# Swap by swap: a minibinder for a Corynebacterium diphosphokinase

The target is 2-amino-4-hydroxy-6-hydroxymethyldihydropteridine diphosphokinase from Corynebacterium.

Target sequence: MKAVLSIGSNMDDRYALLRSAYEEFLPDLVAASSIYATPPWGVEDQDEFLNAVLIVDVDETPMELLKRGQALEQAAERKRIRRWGPRTLDVDIVCIEGVTSDDPVLTLPHPYAHERNFVLVPWLEADPDATLDGRPLSELITGTFPIVGTL

Starting binder: QNDWEEAIKILKKLMKNKKFRKRLKIFLKILPQLMSPEQLKEFKKVKNIEDLIYFFMKDPHLFKILMRFIKKFQ

A model of the two together, with the target as the first chain:
């Protein structure tokens, strides 16, 4: 089962949080993007979001894959220094090859991926031939972001 | 137990498989980015499969990741 994962973090240890996702999925990894920095709201002094895409090949169900991502998010929440504010790590399933789902617990493709450059830009780097709902990713992308590293 | 000798035997057998070699290249490309500077220095000294297994066995966390990878092809 081939899946596209979007990972993101905006907390002080955001590189370490992205690293934990790369370590979890490394045995399954088919491709990975660089790490991209996205401004949160256009305020220069606020922490950047870091985003990357992982393409994985797994031998588990969509719900089992979802639970792996949720476990990473929950582990990141237990290490959280601030009790209020956005999540420390997001792990989203963007799509699974050959799978559609209207299940509100796991909607596939992800209902907002088509308008999210922070998903589409790293995804295009990881897979230049990728499509979303039959459209090449290059047709959906309206901007770009600086690459700030790998892992 | 001779877990390291068994791992070497399994890895040598899998190296005959083209699909495994393709996936191993990706695995080994990304893995150094998870290493400490000290681990990376030692990883650059690896020249063969035996060296690779010995390197991974020094860190139980990295060895677990390698075994999960190998298990996907058994």
């Amino acid at each position: 089962m081939k899946a596209v994962l979007s990972i993101g973090s905006n907390m002080d240890d955001r590189y370490a949080l992205l690293r934990s996702a790369y370590e979890e999925f490394l045995p399954d990894l088919v491709a990975a993007s660089s790490i991209y920095a996205t401004p949160p709201w256009g305020v220069e002094d606020q922490d950047e979001f870091l985003n990357a895409v992982l393409i994985v090949d797994v031998d588990e169900t969509p719900m089992e894959l979802l639970k792996r991502g949720q476990a990473l998010e929950q582990a990141a929440e237990r290490k959280r220094i601030r009790r209020w504010g956005p999540r420390t790590l997001d792990v989203d399933i963007v799509c699974i090859e050959g799978v559609t789902s209207d299940d509100p617990v796991l909607t596939l493709p992800h209902p907002y991926a088509h308008e999210r450059n922070f998903v589409l830009v790293p995804w295009l780097e990881a897979d230049p031939d990728a499509t979303l709902d039959g459209r090449p990713l290059s047709e959906l992308i309206t901007g770009t972001f600086p690459i700030v590293g790998t892992l | 137990q001779n877990d390291w000798e068994e791992a070497i035997k399994i890895l040598k057998k899998l190296m005959k498989n083209k699909k495994f070699r393709k996936r191993l290249k990706i695995f080994l490309k990304i893995l150094p980015q998870l290493m400490s500077p000290e681990q990376l220095k030692e990883f650059k000294k690896v020249k063969n499969i035996e060296d690779l297994i010995y390197f991974f066995m020094k860190d139980p966390h990295l060895f677990k990741i390698l075994m999960r990878f190998i298990k996907k092809f058994q």

Every structure and binding change here is a computational prediction, unconfirmed by measurement.

## Design 1: Q33I

The predicted outcome for Q33I, compared with the starting binder, is a gain. The binder's Gln33 rests against target Leu151 and makes a backbone hydrogen bond to target Arg19. Ile33 instead packs against the target's Arg19 and Tyr22, whose aromatic ring plausibly suits a nonpolar neighbour. Binder Arg23 also gains a hydrogen bond to the backbone of target Pro27. This design becomes the current lead.

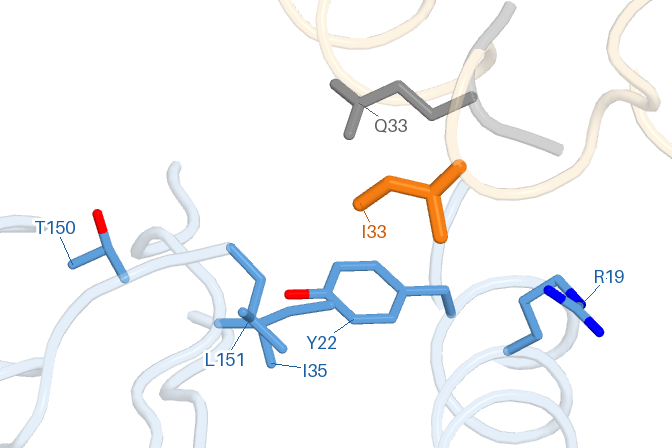
Q33I, with the old side chain gray, the new one orange, and target residues including Arg19, Tyr22 and Leu151 blue. These views use one predicted model apiece and draw its polar contacts as dashes; the text goes by what most predictions agree on, which may be fewer bonds.

## Design 2: I30K

With I30K, predicted binding gets much worse. The binder's Ile30 sits among target Tyr22, Leu26, Leu29 and Ala32, while the lysine version cannot be placed reliably on the target. Burying a charge in this greasy patch is the likely cost, and the swap is dropped.

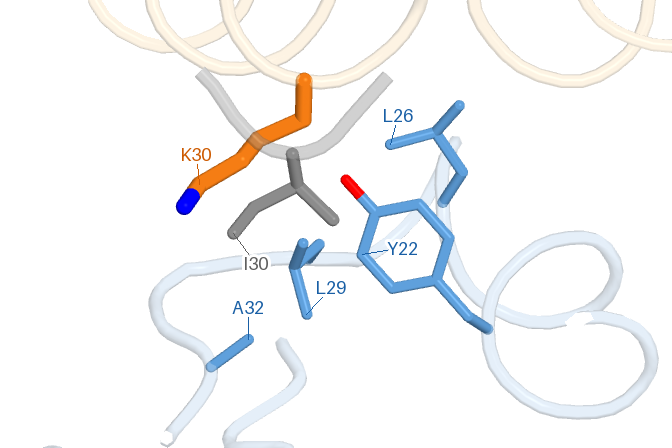
I30K beside target Tyr22, Leu26, Leu29 and Ala32.

## Design 3: F27Y and I30F

In the presence of F27Y and I30F, modelled binding appears sharply diminished. Both original residues touch target Leu26 from the binder's second helix, and no dependable complex emerges once they are enlarged. Crowding is possible, but this design cannot assign blame to either swap. Neither is kept.

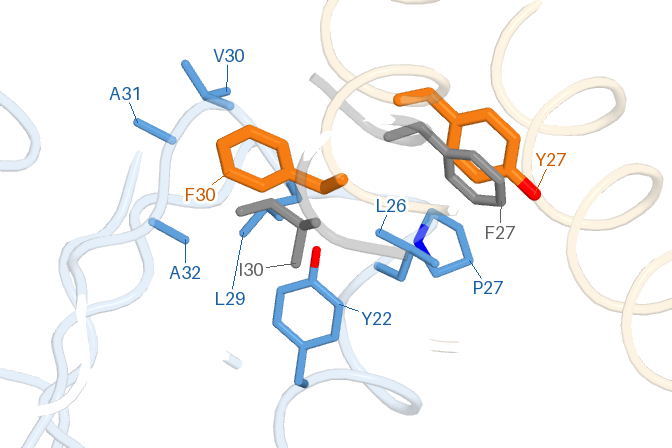
F27Y and I30F near target Tyr22, Leu26, Pro27 and Leu29.

## Design 4: R23S

R23S is predicted to make the binder far less potent than the current lead. Binder Arg23 hydrogen-bonds to the target backbone at Pro27, Asp28 and Leu29. Serine is probably too short to reach that stretch, and the binder's placement becomes uncertain. Arg23 stays.

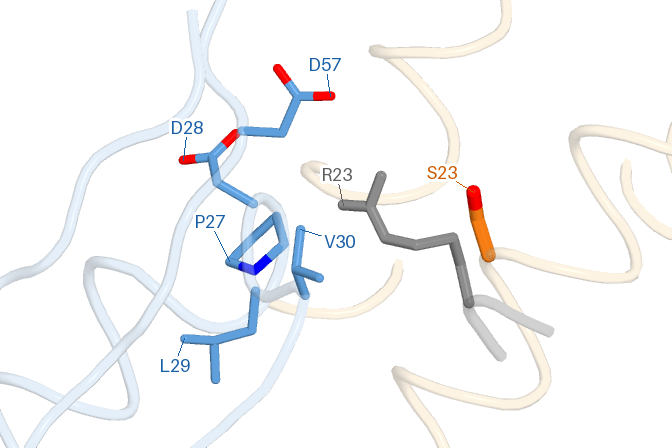
R23S with target Pro27, Asp28, Leu29 and Asp57.

## Design 5: R68V

Against the current lead, the computed outcome for R68V is a loss. The binder's Arg68, on its fifth helix, leans on target Pro27 and hydrogen-bonds to the backbone of target Glu24, despite lying near the target's own Arg68. Valine keeps only the proline contact. Binder Ile65 also loses touch with target Glu23, and binder Lys72 loses its hydrogen bond to target Asp57. These losses apparently outweigh any relief from charge repulsion, so arginine remains.

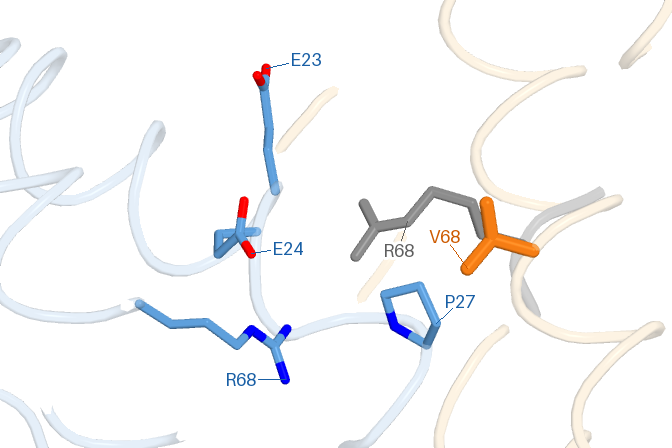
R68V with target Glu23, Glu24, Pro27 and Arg68.

## Design 6: F27Y

When it comes to F27Y alone, predicted binding gets far worse. Binder Phe27 lies against target Leu26, and adding a hydroxyl leaves no credible bound arrangement, perhaps because a polar tip fits poorly beside leucine. The swap is discarded. It could also account for the loss in Design 3, leaving the effect of I30F unknown.

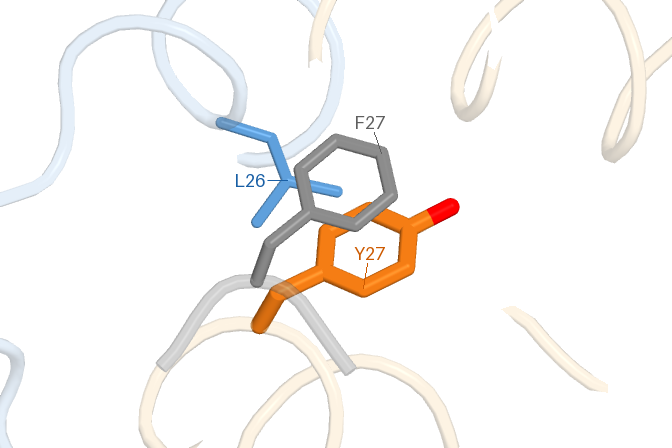
F27Y next to target Leu26.

## Design 7: L34H

With L34H present, modelled binding appears greatly weakened. Binder Leu34 nestles against target Arg19 and Glu23, probably along the carbon portions of their side chains. A rigid, polar ring may fit those surfaces badly, though the histidine design gives no trustworthy complex to inspect. Leu34 is retained.

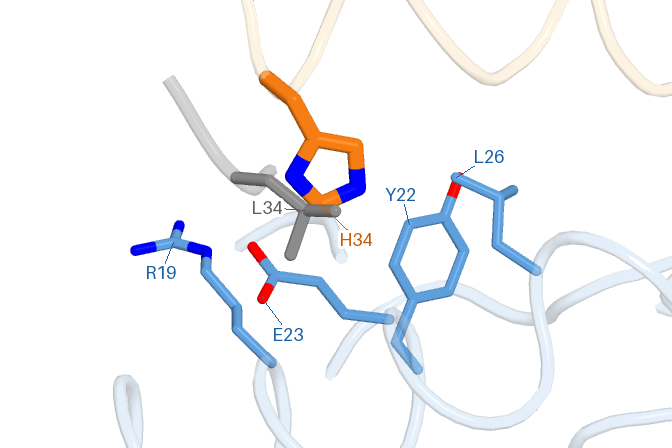
L34H among target Arg19, Tyr22, Glu23 and Leu26.

## Design 8: I30H

I30H is predicted to render the binder more potent than the current lead. His30 keeps isoleucine's contacts with target Leu29 and Ala32 but gives up those with Tyr22 and Leu26, so the contacts do not explain the gain. Unlike lysine, histidine is compact and can remain neutral, which may be why it is tolerated. The current lead now carries Q33I and I30H.

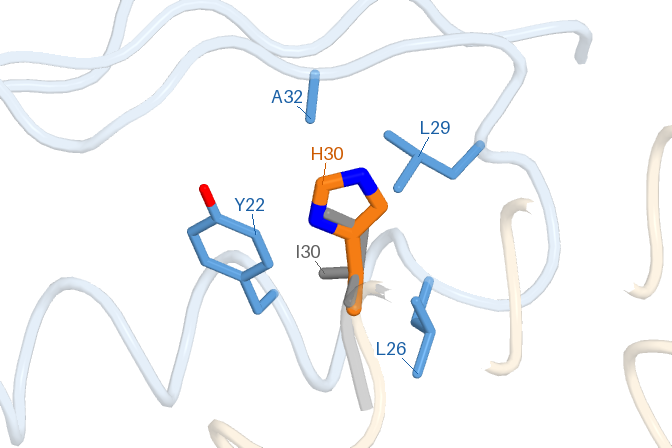
I30H beside target Tyr22, Leu26, Leu29 and Ala32.

## Design 9: F27Y

The predicted result for F27Y, now alongside binder His30, is a large loss. Phe27 touches target Leu26 and Pro27, whereas Tyr27 reaches only Leu26. Target Leu29 also loses its hydrogen bond from binder Arg23 and its packing with binder Ile26, suggesting that the hydroxyl disturbs how the helix sits. Phe27 stays.

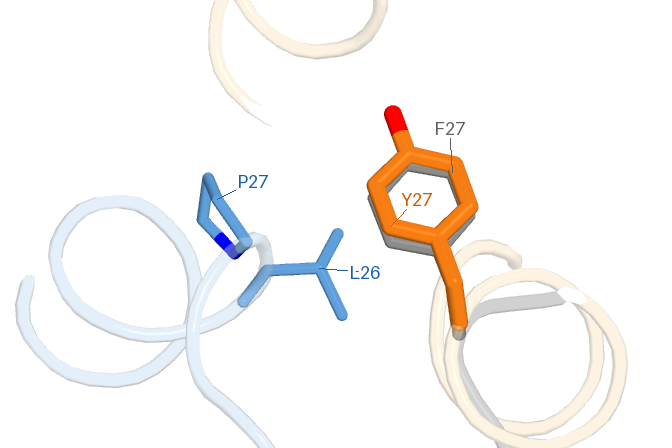
F27Y with target Leu26 and Pro27.

## Design 10: P60S

With P60S, predicted binding stays about where it was. Neither proline nor serine makes lasting contact with the target from this spot on the binder's fifth helix, and the current lead is unchanged.

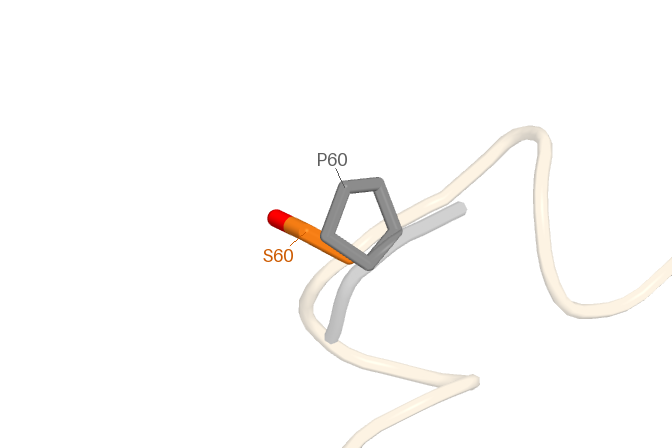
P60S, with no target residue close enough to draw.

## Design 11: R68L

In the presence of R68L, computed binding appears severely diminished, and the binder finds no convincing position. Like valine, leucine cannot replace the arginine's hydrogen bond to the backbone of target Glu24. The contacts do not reveal why this loss is larger. The swap is set aside.

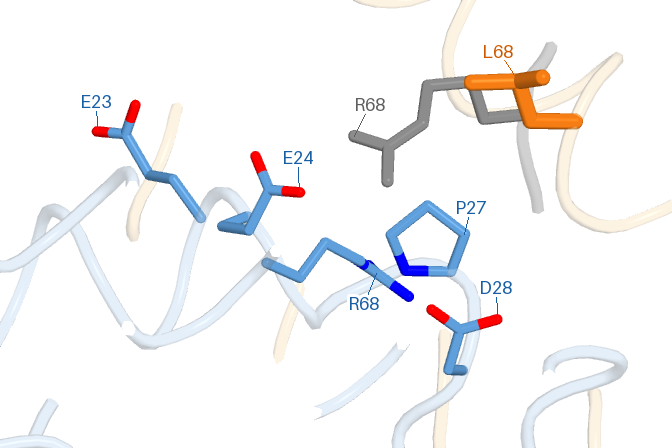
R68L near target Glu24, Pro27 and Arg68.

## Design 12: I26V and H61K

Together, I26V and H61K are expected to make the binder more potent than the current lead. Binder Val26 covers target Leu29 and Val30, as isoleucine does. Binder His61 touches and hydrogen-bonds to target Glu23, while Lys61 forms a salt bridge with it. A full positive charge facing an acid is an appealing explanation, but neither swap is tested alone. Both join the current lead.

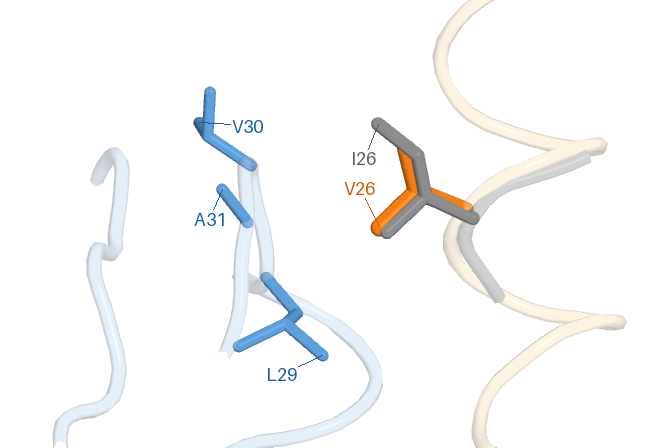
I26V with target Leu29, Val30 and Ala31.

## Design 13: N17M

Compared with the current lead, the predicted outcome for N17M is a wash. This binder loop position has no persistent target contact with either side chain, and the swap is not carried forward.

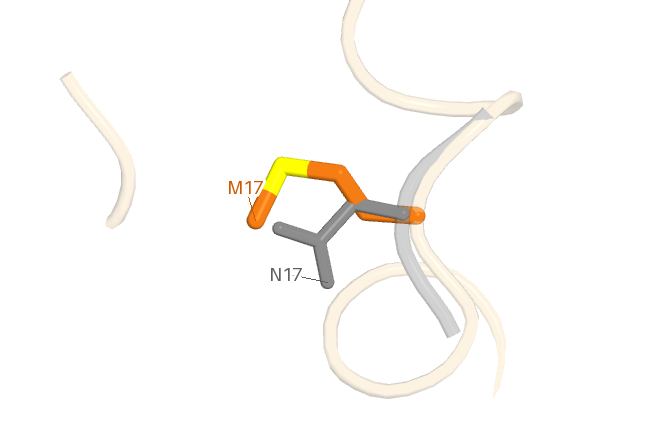
N17M, with no target residue in drawing range.

## Design 14: D3E

As for D3E, modelled binding is essentially unchanged. The swap lengthens an acidic side chain on the binder's first helix, where neither version steadily engages the target. Asp3 remains.

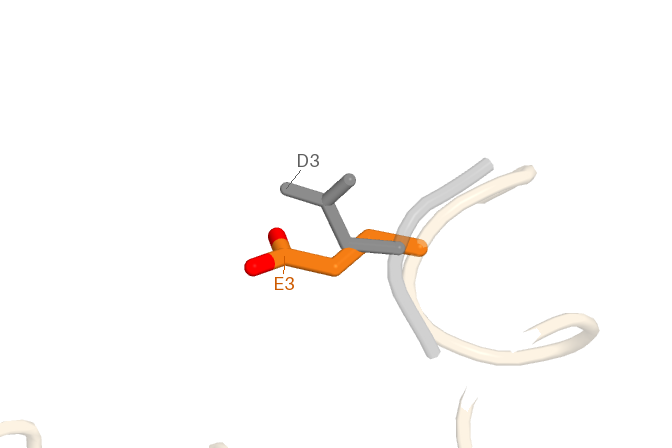
D3E, with no target residue near enough to show.

## Design 15: R68H

With R68H in place, predicted binding appears diminished. In the current lead, binder Arg68 hydrogen-bonds to the backbone of target Glu23 and Glu24. Histidine preserves only the packing against target Pro27. Being polar seems insufficient without arginine's reach, and the swap is dropped.

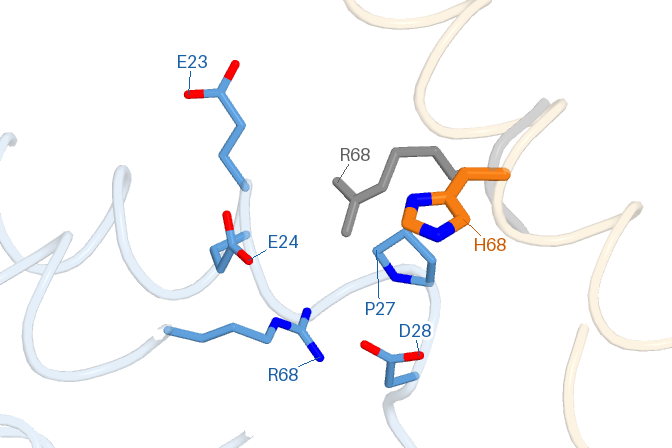
R68H with target Glu23, Glu24 and Pro27.

## Design 16: K72W

K72W is predicted to leave the binder much less potent than the current lead. Binder Lys72 lies along target Pro27 and Asp28, forms a salt bridge with that aspartate, and hydrogen-bonds to the backbone of target Asp57. Tryptophan yields no reliable complex, plausibly because it removes the charge and adds bulk. Lys72 is kept.

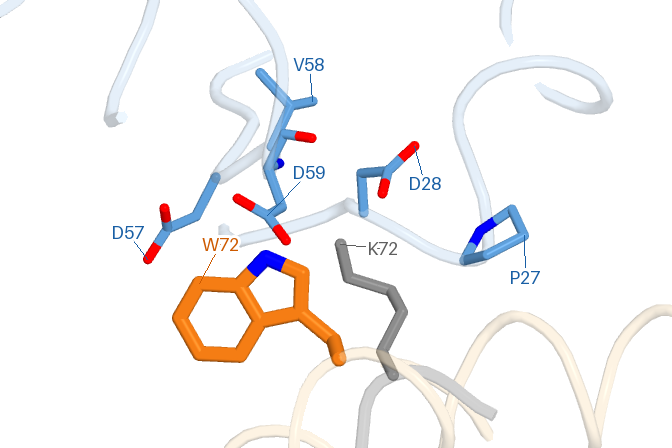
K72W near target Pro27, Asp28 and Asp57.

## Design 17: L34M and F69H

The computed outcome for L34M with F69H, relative to the current lead, is a heavy loss. Binder Met34 still touches target Glu23 but loses leucine's packing and backbone hydrogen bond with target Arg19. Binder His69 keeps phenylalanine's contact with target Pro27 and adds a hydrogen bond to its backbone.

Meanwhile, binder Arg23 and Lys72 lose their contacts with that proline, and binder Arg68 loses its hydrogen bond to target Glu23. The new bond seems poor compensation for this wider disruption, though neither swap can be singled out. Both are discarded.

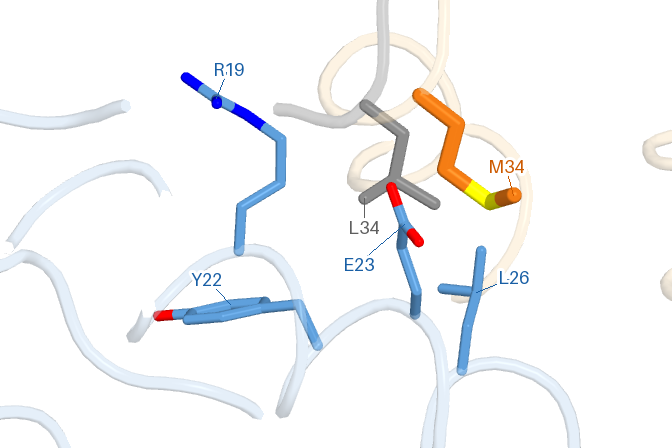
L34M among target Arg19, Tyr22, Glu23 and Leu26.

## Design 18: Y54R

With Y54R, predicted binding holds roughly level. Neither residue makes sustained target contact from the binder's fourth helix, so the added charge probably has little to act on. The current lead stands.

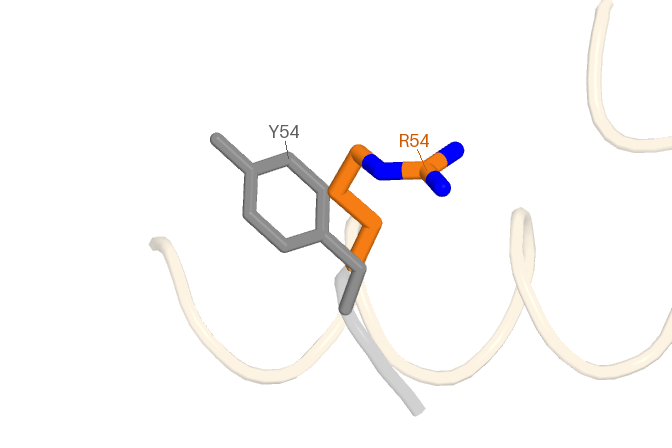
Y54R, with no target residue close enough to appear.

## The overall best: I26V, I30H, Q33I and H61K

Design 12 comes out on top, with a confidently modelled interface and far better predicted binding than the starting binder.

Final sequence: QNDWEEAIKILKKLMKNKKFRKRLKVFLKHLPILMSPEQLKEFKKVKNIEDLIYFFMKDPKLFKILMRFIKKFQ

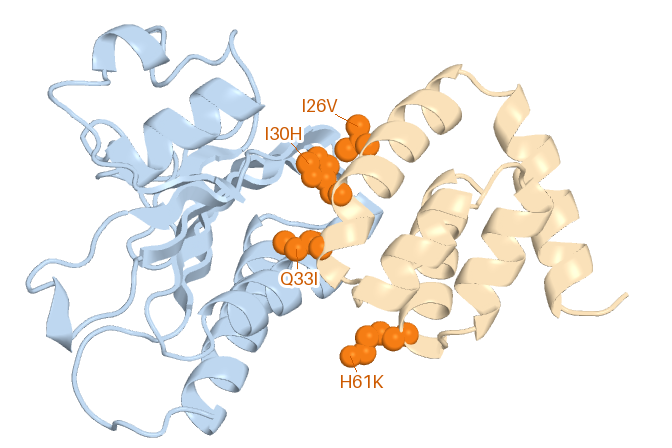
The final complex, with the target pale blue, the binder pale orange and the changed side chains as orange spheres.

## What this target wants

The predictions favor a largely nonpolar binder face over the target's Tyr22, Leu26, Pro27, Leu29 and Val30. The binder's second helix supplies Val26, Phe27, Leu31 and Ile33, with Leu34 against target Arg19 and Glu23, and its fifth helix adds Ile65 and Phe69. At binder position 33, isoleucine is preferred to glutamine. At position 30, histidine beats isoleucine, so the greasier choice does not always win.

Around that face, the predictions favor long, positively charged side chains. Binder Arg23 and Arg68 reach the target backbone, while Arg23, Lys61 and Lys72 pair with target Asp57, Glu23 and Asp28, respectively. The benefit of Lys61 is seen only together with Val26.

The binder changes to avoid, on these predictions, are tyrosine at 27, lysine at 30, histidine at 34, the L34M and F69H pair, and trading away the reach and charge of Arg23, Arg68 or Lys72. The swaps tried away from the interface, at positions 3, 17, 54 and 60, make little predicted difference.